The starting design is a nanobody directed at a bacterial DUF1778 domain-containing protein.

Target sequence: MATTVNFTGAVDRDLLKRAKIIAAKTDTSVNALFNAELRHLVETFEAAEATGNQNYRRLLDFSLGRLAGDEAMRALGIDSEEDLFLLMAQAHLPMPRLPDAVTGDMVEQLKSLAG

Starting nanobody sequence: QVQLVESGGGLVQPGGSLRLSCAASGFTVGSAPMGWYRQAPGKQRELVARFLLGGKIKYADSVKGRFTISGDNAKNTVYLQMNSLKPEDTAVYYCNALSIFLRDSDNKANYWGQGTQVTVSS

Predicted structure:
Amino acid sequence: MATTVNFTGAVDRDLLKRAKIIAAKTDTSVNALFNAELRHLVETFEAAEATGNQNYRRLLDFSLGRLAGDEAMRALGIDSEEDLFLLMAQAHLPMPRLPDAVTGDMVEQLKSLAG
Amino acid sequence: QVQLVESGGGLVQPGGSLRLSCAASGFTVGSAPMGWYRQAPGKQRELVARFLLGGKIKYADSVKGRFTISGDNAKNTVYLQMNSLKPEDTAVYYCNALSIFLRDSDNKANYWGQGTQVTVSS
Repeated sequence: MATTVNFTGAVDRDLLKRAKIIAAKTDTSVNALFNAELRHLVETFEAAEATGNQNYRRLLDFSLGRLAGDEAMRALGIDSEEDLFLLMAQAHLPMPRLPDAVTGDMVEQLKSLAG
Repeated sequence: QVQLVESGGGLVQPGGSLRLSCAASGFTVGSAPMGWYRQAPGKQRELVARFLLGGKIKYADSVKGRFTISGDNAKNTVYLQMNSLKPEDTAVYYCNALSIFLRDSDNKANYWGQGTQVTVSS
């Protein structure tokens, strides 16, 4: 059935600290949160691949900071940042890390954006 | 495959009412953000009313209290009820759907209808 294995990786120090706080507040573990998010990512990618279009891959590249927002908008055929934000919420993808001191609270990794 | 067909436009006097319909095919209304935009001559297309994710609705400030967006799942149709119409509401009204989960050979996330003309004039 399901078999777990250990995984070793490097994570952002501040992000891990904040994830531990979230786990404590929600009476769970960082491991449980990580596995839930990973499963969601895998399942959403597979559902989007079934459409035959590349739009989920473009949103994922944007989420990871590998595609600029204006490039993503052109590829997706949308002309507003609000539309980009709605598609990210539809895909349940977090906004990319901002390059400056803008707060990390603008990234909503675990919530659907309803507008 | 995905198709949005608007109807219900026409000529109406100031203060009058119209109801626009958007019949959708190729997907289920409610599965994606959907709504209405409009474009007046020489102006950019602007949001009028839209269903967002989670059942939330957004209206442009200029139409709040006068326009109501609604849906009928059985008919797979979204409506725009327009009351207390003003000359500045004159525009082509477009139905729109926004989704990355619909099949599309063009890799576009925006789906547009052909538009329906609304003219508010004495």

Residues are numbered sequentially along each chain, not by an antibody scheme. All structures and outcomes here are computed, with designs judged by a score of the modelled interface and not by experiment.

The nanobody sits on a largely helical surface. In CDR3, Leu98 lies against target Asp83, Leu86 and Leu87, while Ile100 contacts target Asn55, Tyr56, Leu59 and Leu87. Further along, binder Asn107, Ala109 and Asn110 hydrogen-bond to the target backbone. In CDR2, Leu52 and Leu53 cover target Leu86, Ala89 and Gln90, and Arg50 and Lys58 form salt bridges with target Asp83 and Glu82, respectively.

L52Y + I100R underperforms the starting design by a wide margin in silico. The variant cannot be placed reliably on the target, so its contacts are unknown. Burying a charged arginine near target Leu59 and Leu87 is plausibly costly, although the larger tyrosine beside target Leu86 may also contribute.

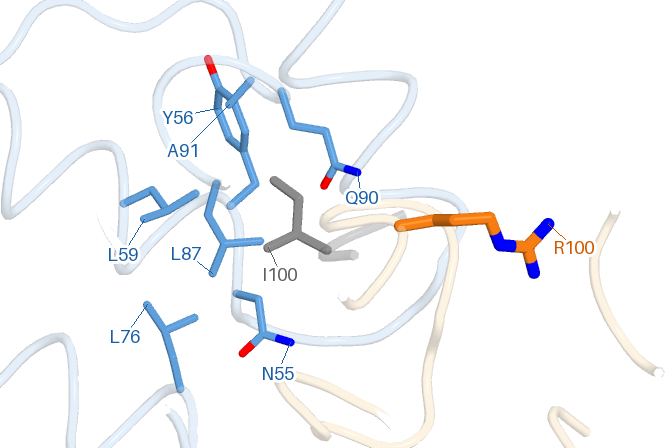
I100R is laid onto the earlier pose near target Tyr56, Leu59 and Leu87, with the old side chain gray, the new one orange and target residues blue. Each close-up shows one of several predicted models, with close polar atoms joined by dashes; the discussion ignores those that don't recur across predictions.

With I100N + N107Y, predicted affinity falls, and the pose is again uncertain. Asparagine offers less nonpolar surface than Ile100 did, while tyrosine replaces the small amide that bonded to the backbone of target Gln54. Either change could be responsible.

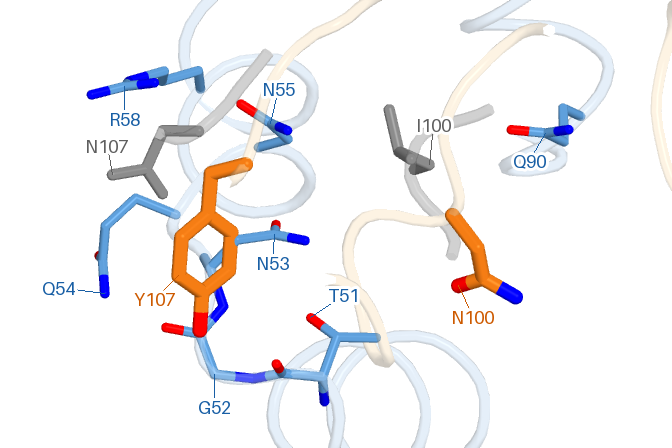
N107Y and I100N are laid onto the earlier pose near target Asn53, Gln54, Asn55 and Gln90.

F101Y + N107F is inferior to the starting design by the score. Binder Phe101 touched target Thr44, Ala48 and Gln90, whereas tyrosine retains only Gln90. Phe107 rests on target Gly52 and Gln54 and keeps the backbone bond to Arg58, but its ring cannot replace the amide's hydrogen bond to Gln54, a possible source of the decline.

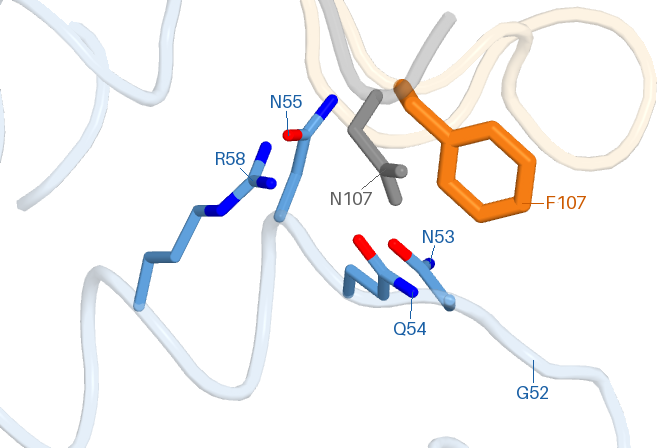
N107F is shown with target Gly52, Gln54 and Arg58.

R103V + D106S leaves predicted affinity essentially unchanged, and neither edit is kept. Binder Arg103 only grazed target Thr51, and valine makes similarly marginal contact with Ala50 and Thr51. Position 106 has no persistent partner as aspartate or serine.

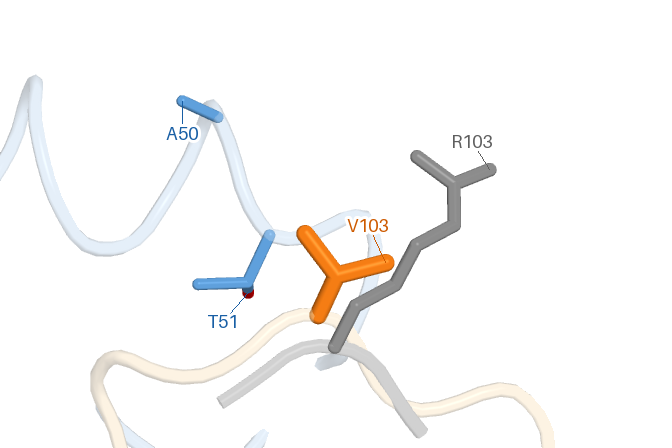
R103V is shown beside target Ala50 and Thr51.

I100W + R103V outperforms the starting design in silico and becomes the best design so far. Trp100 retains target Tyr56 and Leu59, gives up Leu87, and extends over Thr44, Gln90 and Ala91. Its backbone now bonds to target Asn53 and Asn55 as well as Gln90. Binder Val103 settles against target Asn53, and Lys108 engages Ala75 and Leu76, although Phe101 loses Thr44. Since R103V made little difference alongside D106S, the broad indole is the likelier source of the gain, but it is not tested alone.

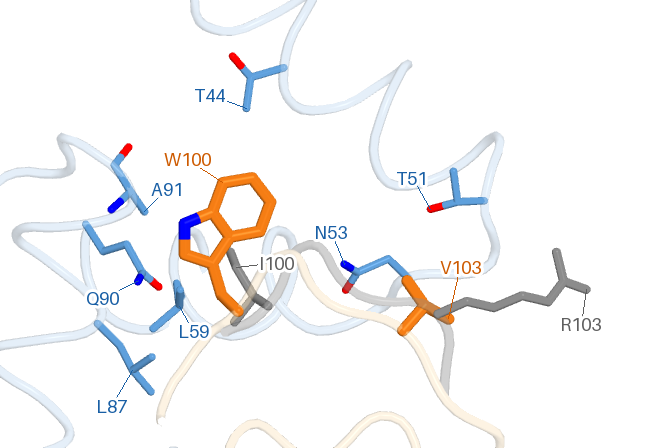
I100W and R103V are shown with target Thr44, Asn53, Leu59, Gln90 and Ala91.

Against this new reference, R50S + L53M lowers predicted affinity. Binder Arg50 paired with target Glu82 and Asp83, while the short, neutral serine has no stable contact. Met53 keeps target Ala89 and Gln90 but loses Leu86. Removing a positive charge from this acidic patch is a reasonable explanation.

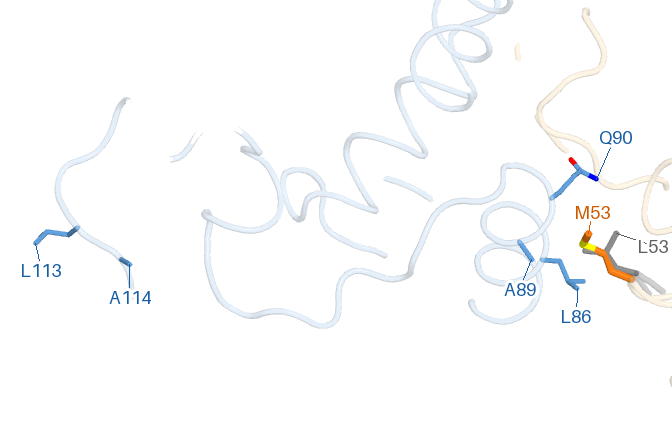
L53M is shown near target Leu86, Ala89 and Gln90.

L52P + L53H also underperforms in silico. The binder's leucines together covered target Leu86, Ala89, Gln90 and Leu113, and neither replacement holds a lasting contact. Proline constrains the backbone and histidine is more polar, so CDR2 appears to lose its nonpolar footing. Binder Lys108 also approaches the like-charged target Arg58.

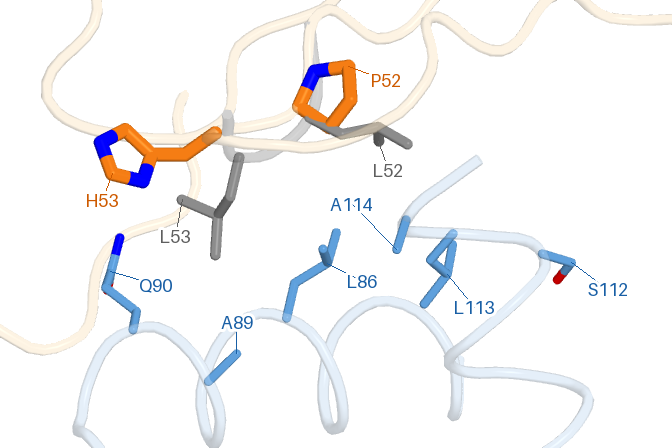
L53H and L52P are shown near target Leu86, Ala89, Gln90 and Leu113.

The score places L52A + W100Y below the best design so far. Binder Ala52 scarcely reaches target Leu86 and loses Leu113. Tyr100 touches the same target residues as tryptophan but lacks the backbone bond to Asn55. Both side chains shrink, so reduced burial at either site could account for the result.

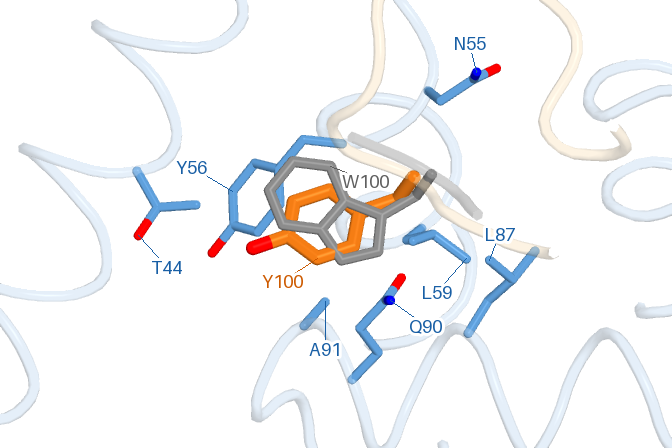
W100Y is shown among target Thr44, Tyr56, Leu59, Gln90 and Ala91.

For L53F + G54T, predicted affinity falls sharply, and no dependable pose emerges. Binder Leu53 lay against target Leu86, Ala89 and Gln90, where a rigid ring may fit poorly. Gly54 had no regular target contact, but glycine permits backbone angles that threonine disfavors, so the CDR2 turn itself may be disturbed.

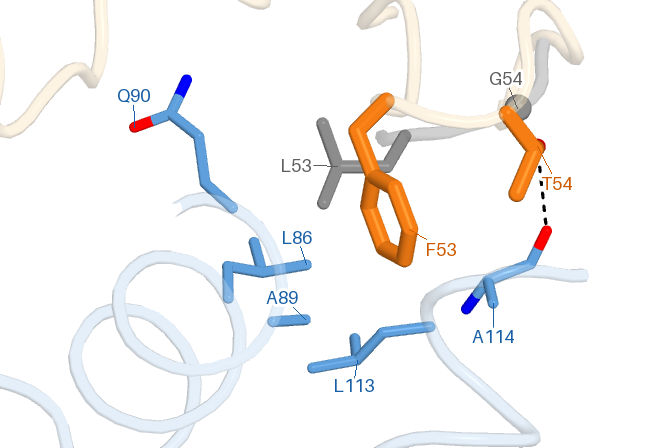
L53F and G54T are shown with target Leu86, Ala89 and Gln90.

W100F + N110S is inferior by the score. Phe100 occupies much the same site as tryptophan, but its backbone bonds to target Asn53, Asn55 and Gln90 disappear. Ser110 drops the bond that asparagine made to the backbone of target Gly77. As with tyrosine, the smaller ring may hold CDR3 less effectively, though the two edits are not separated.

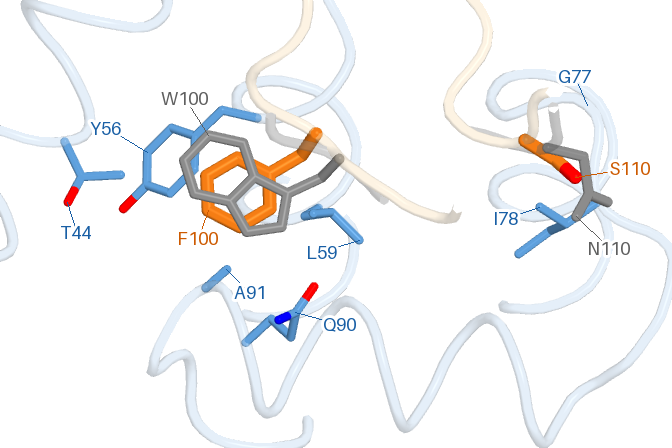
W100F and N110S are shown with target Tyr56, Leu59, Gly77 and Gln90.

L52M + L98F underperforms heavily in silico and yields no trustworthy placement. Binder Leu52 and Leu98 both contacted target Leu86, with Leu98 also lying against Asp83 and Leu87. The replacements remain hydrophobic, which suggests that shape matters on this helix and that the ring at 98 may crowd it.

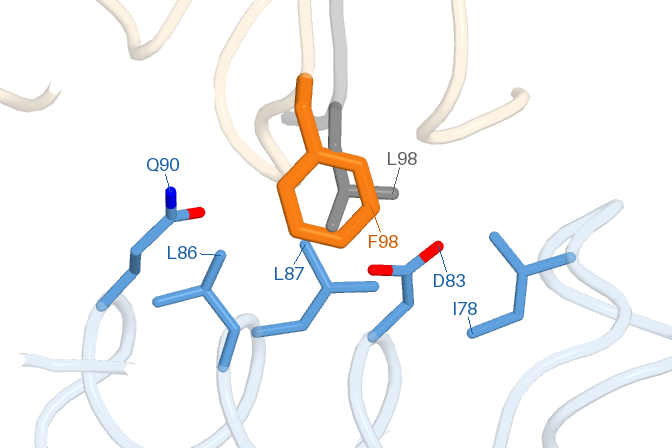
L98F is shown beside target Asp83, Leu86 and Leu87.

Predicted affinity drops steeply with R50N + K56D, whose pose is likewise unresolved. The edits remove the binder arginine that paired with target Glu82 and Asp83 and reverse the charge of Lys56, which touched target Gly115. A more negative CDR2 probably suits the acidic patch poorly, consistent with the design containing R50S.

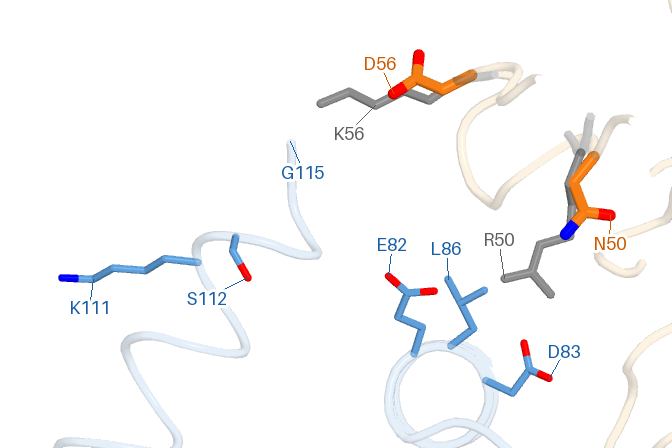
R50N and K56D are shown near target Glu82, Asp83 and Gly115.

F101L + V103R scores below the best design so far. Leu101 gives up contact with target Gln90 and makes a backbone bond to Asn53. The restored Arg103 touches and bonds to target Thr51, where valine had rested on Asn53. These exchanges do not clearly explain the decline.

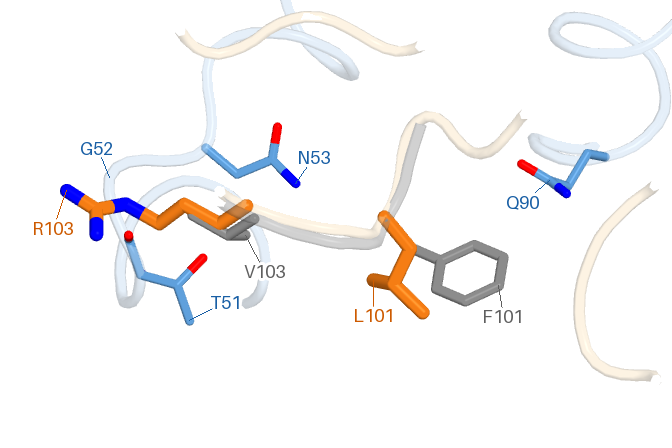
V103R and F101L are shown with target Thr51, Asn53 and Gln90.

S31D + P33F raises predicted affinity, and both CDR1 edits are carried forward. Binder Pro33 touched target Leu86, whereas phenylalanine spans Leu86 and Gln90. Position 31, previously in faint contact, now bonds to Gln90 through its backbone, so the aspartate's charge is not evidently involved. Binder Ser99 also gains a bond to Gln90, while Leu53 and Leu98 lose their interactions with it. Fuller coverage of this helix may underlie the gain.

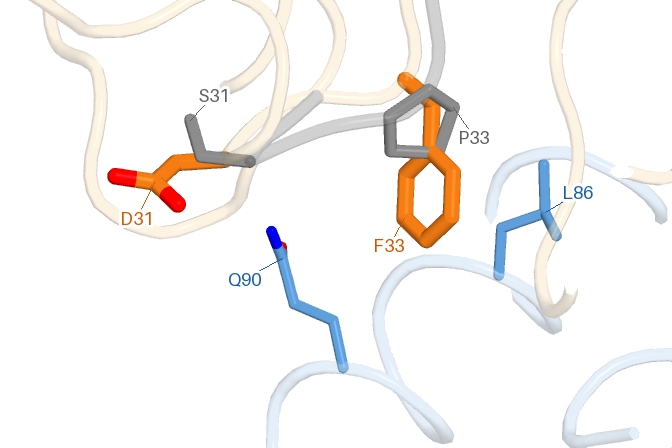
P33F and S31D are shown against target Leu86 and Gln90.

On that background, F101L + N110S is superior by the score and becomes the best design so far. Leu101 only brushes target Asn53 and Gln90, and Ser110 trades the bond to target Gly77 for slight contact with Leu76, Gly77 and Ile78. Elsewhere, binder Lys108 gains a backbone bond to target Asn55, and Leu53 leaves Leu86. The local contacts do not explain the improvement. Each edit appeared earlier in an inferior design, so its effect may depend on the accompanying residues.

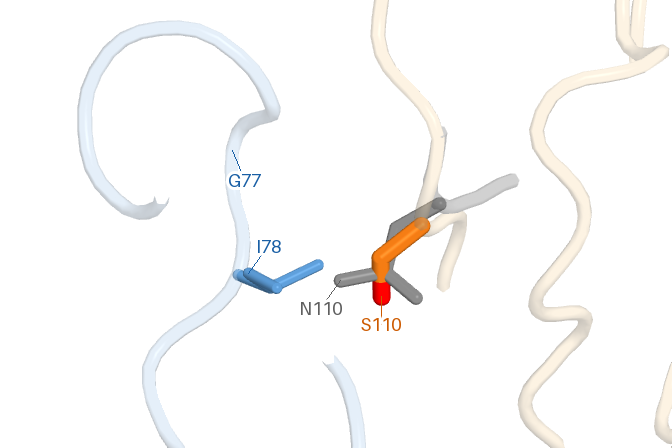
N110S is shown beside target Gly77 and Ile78.

T28P + L102F performs on a par with that design in silico and is not retained. Binder position 28 stays clear of the target, and Phe102, like leucine, only skims target Asn53 and Asn55. Bonds from binder Trp100 to target Asn55 and from Asn107 to target Gly52 disappear without evident cost.

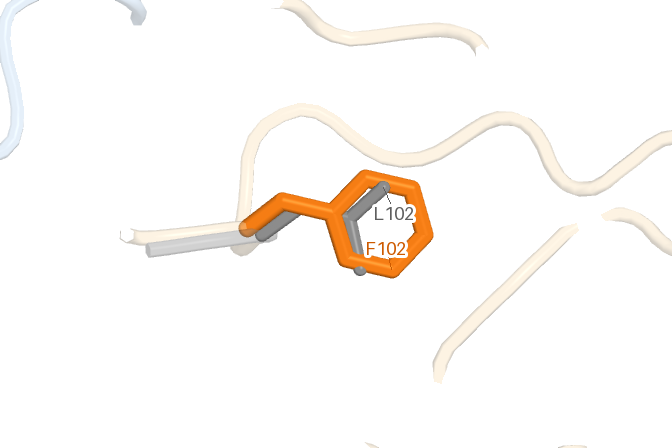
L102F is shown with no target residue close enough to be drawn.

With L53E + L102F, predicted affinity holds about steady, and the edits are not adopted. Glu53 loses leucine's contact with target Ala89 and only grazes Leu86 and Gln90, while Phe102 adds a backbone bond to target Asn53. Binder Leu53 had already withdrawn from most of its partners, which may explain why a charge is tolerated here.

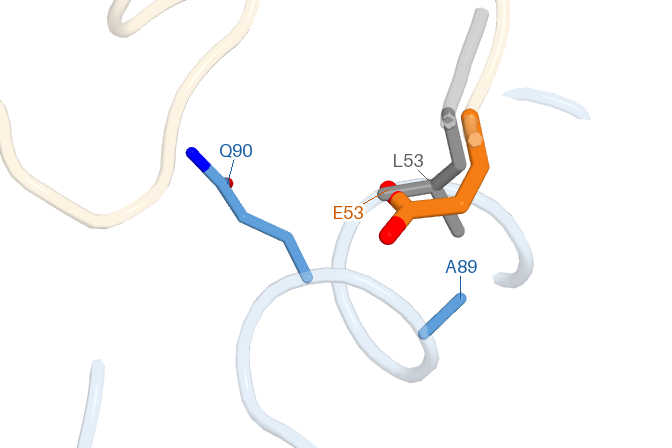
L53E is shown near target Ala89 and Gln90.

K56R + D106G is about level by the score and is also set aside. Neither binder position maintains a target contact before or after editing, consistent with the neutral result.

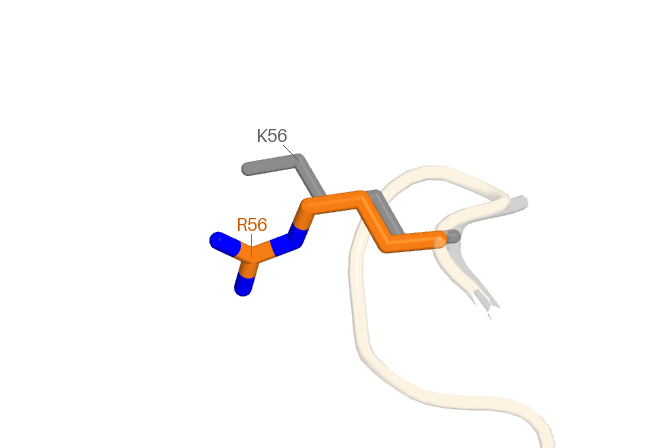
K56R is shown with no target residue near enough to be drawn.

The best design overall is S31D + P33F + I100W + F101L + R103V + N110S. It far outperforms the starting nanobody in silico, and its modelled interface is of moderate confidence.

Final nanobody sequence: QVQLVESGGGLVQPGGSLRLSCAASGFTVGDAFMGWYRQAPGKQRELVARFLLGGKIKYADSVKGRFTISGDNAKNTVYLQMNSLKPEDTAVYYCNALSWLLVDSDNKASYWGQGTQVTVSS

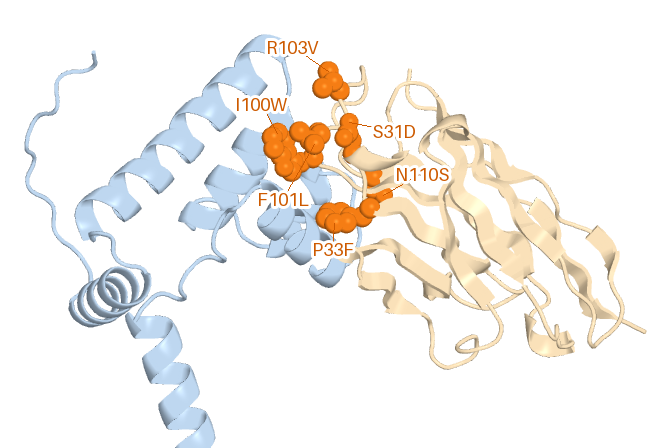
The final complex is shown with the target pale blue, the binder pale orange and side chains that differ from the start as orange spheres.

For this target, the predictions favor a large aromatic residue at binder position 100, with tryptophan the best of those tried, spanning target Thr44, Tyr56, Leu59, Gln90 and Ala91. They favor nonpolar coverage of target Leu86 and Leu87 by binder Phe33, Leu52 and Leu98, with hydrogen bonds to target Gln90 from Ser99 and the backbones of residues 31 and 100. A small amide at binder 107 suits the target backbone at Gly52 and Gln54, while Val103 rests on Asn53 and residues 108 and 109 lie along Leu76. Positive charge is preferred facing target Glu82 and Asp83: binder Lys58 keeps its salt bridge, and designs replacing Arg50 score lower, although that residue is not among the final contacts.

The predictions disfavor charged or small polar residues at binder 100, aromatic rings at 98 or 107, replacement of Leu52 or Gly54, and a charge reversal at 56. Positions 28, 102 and 106 appear tolerant, as does 53 toward glutamate in the final background. Because every design pairs two edits, these preferences remain inferences about individual positions.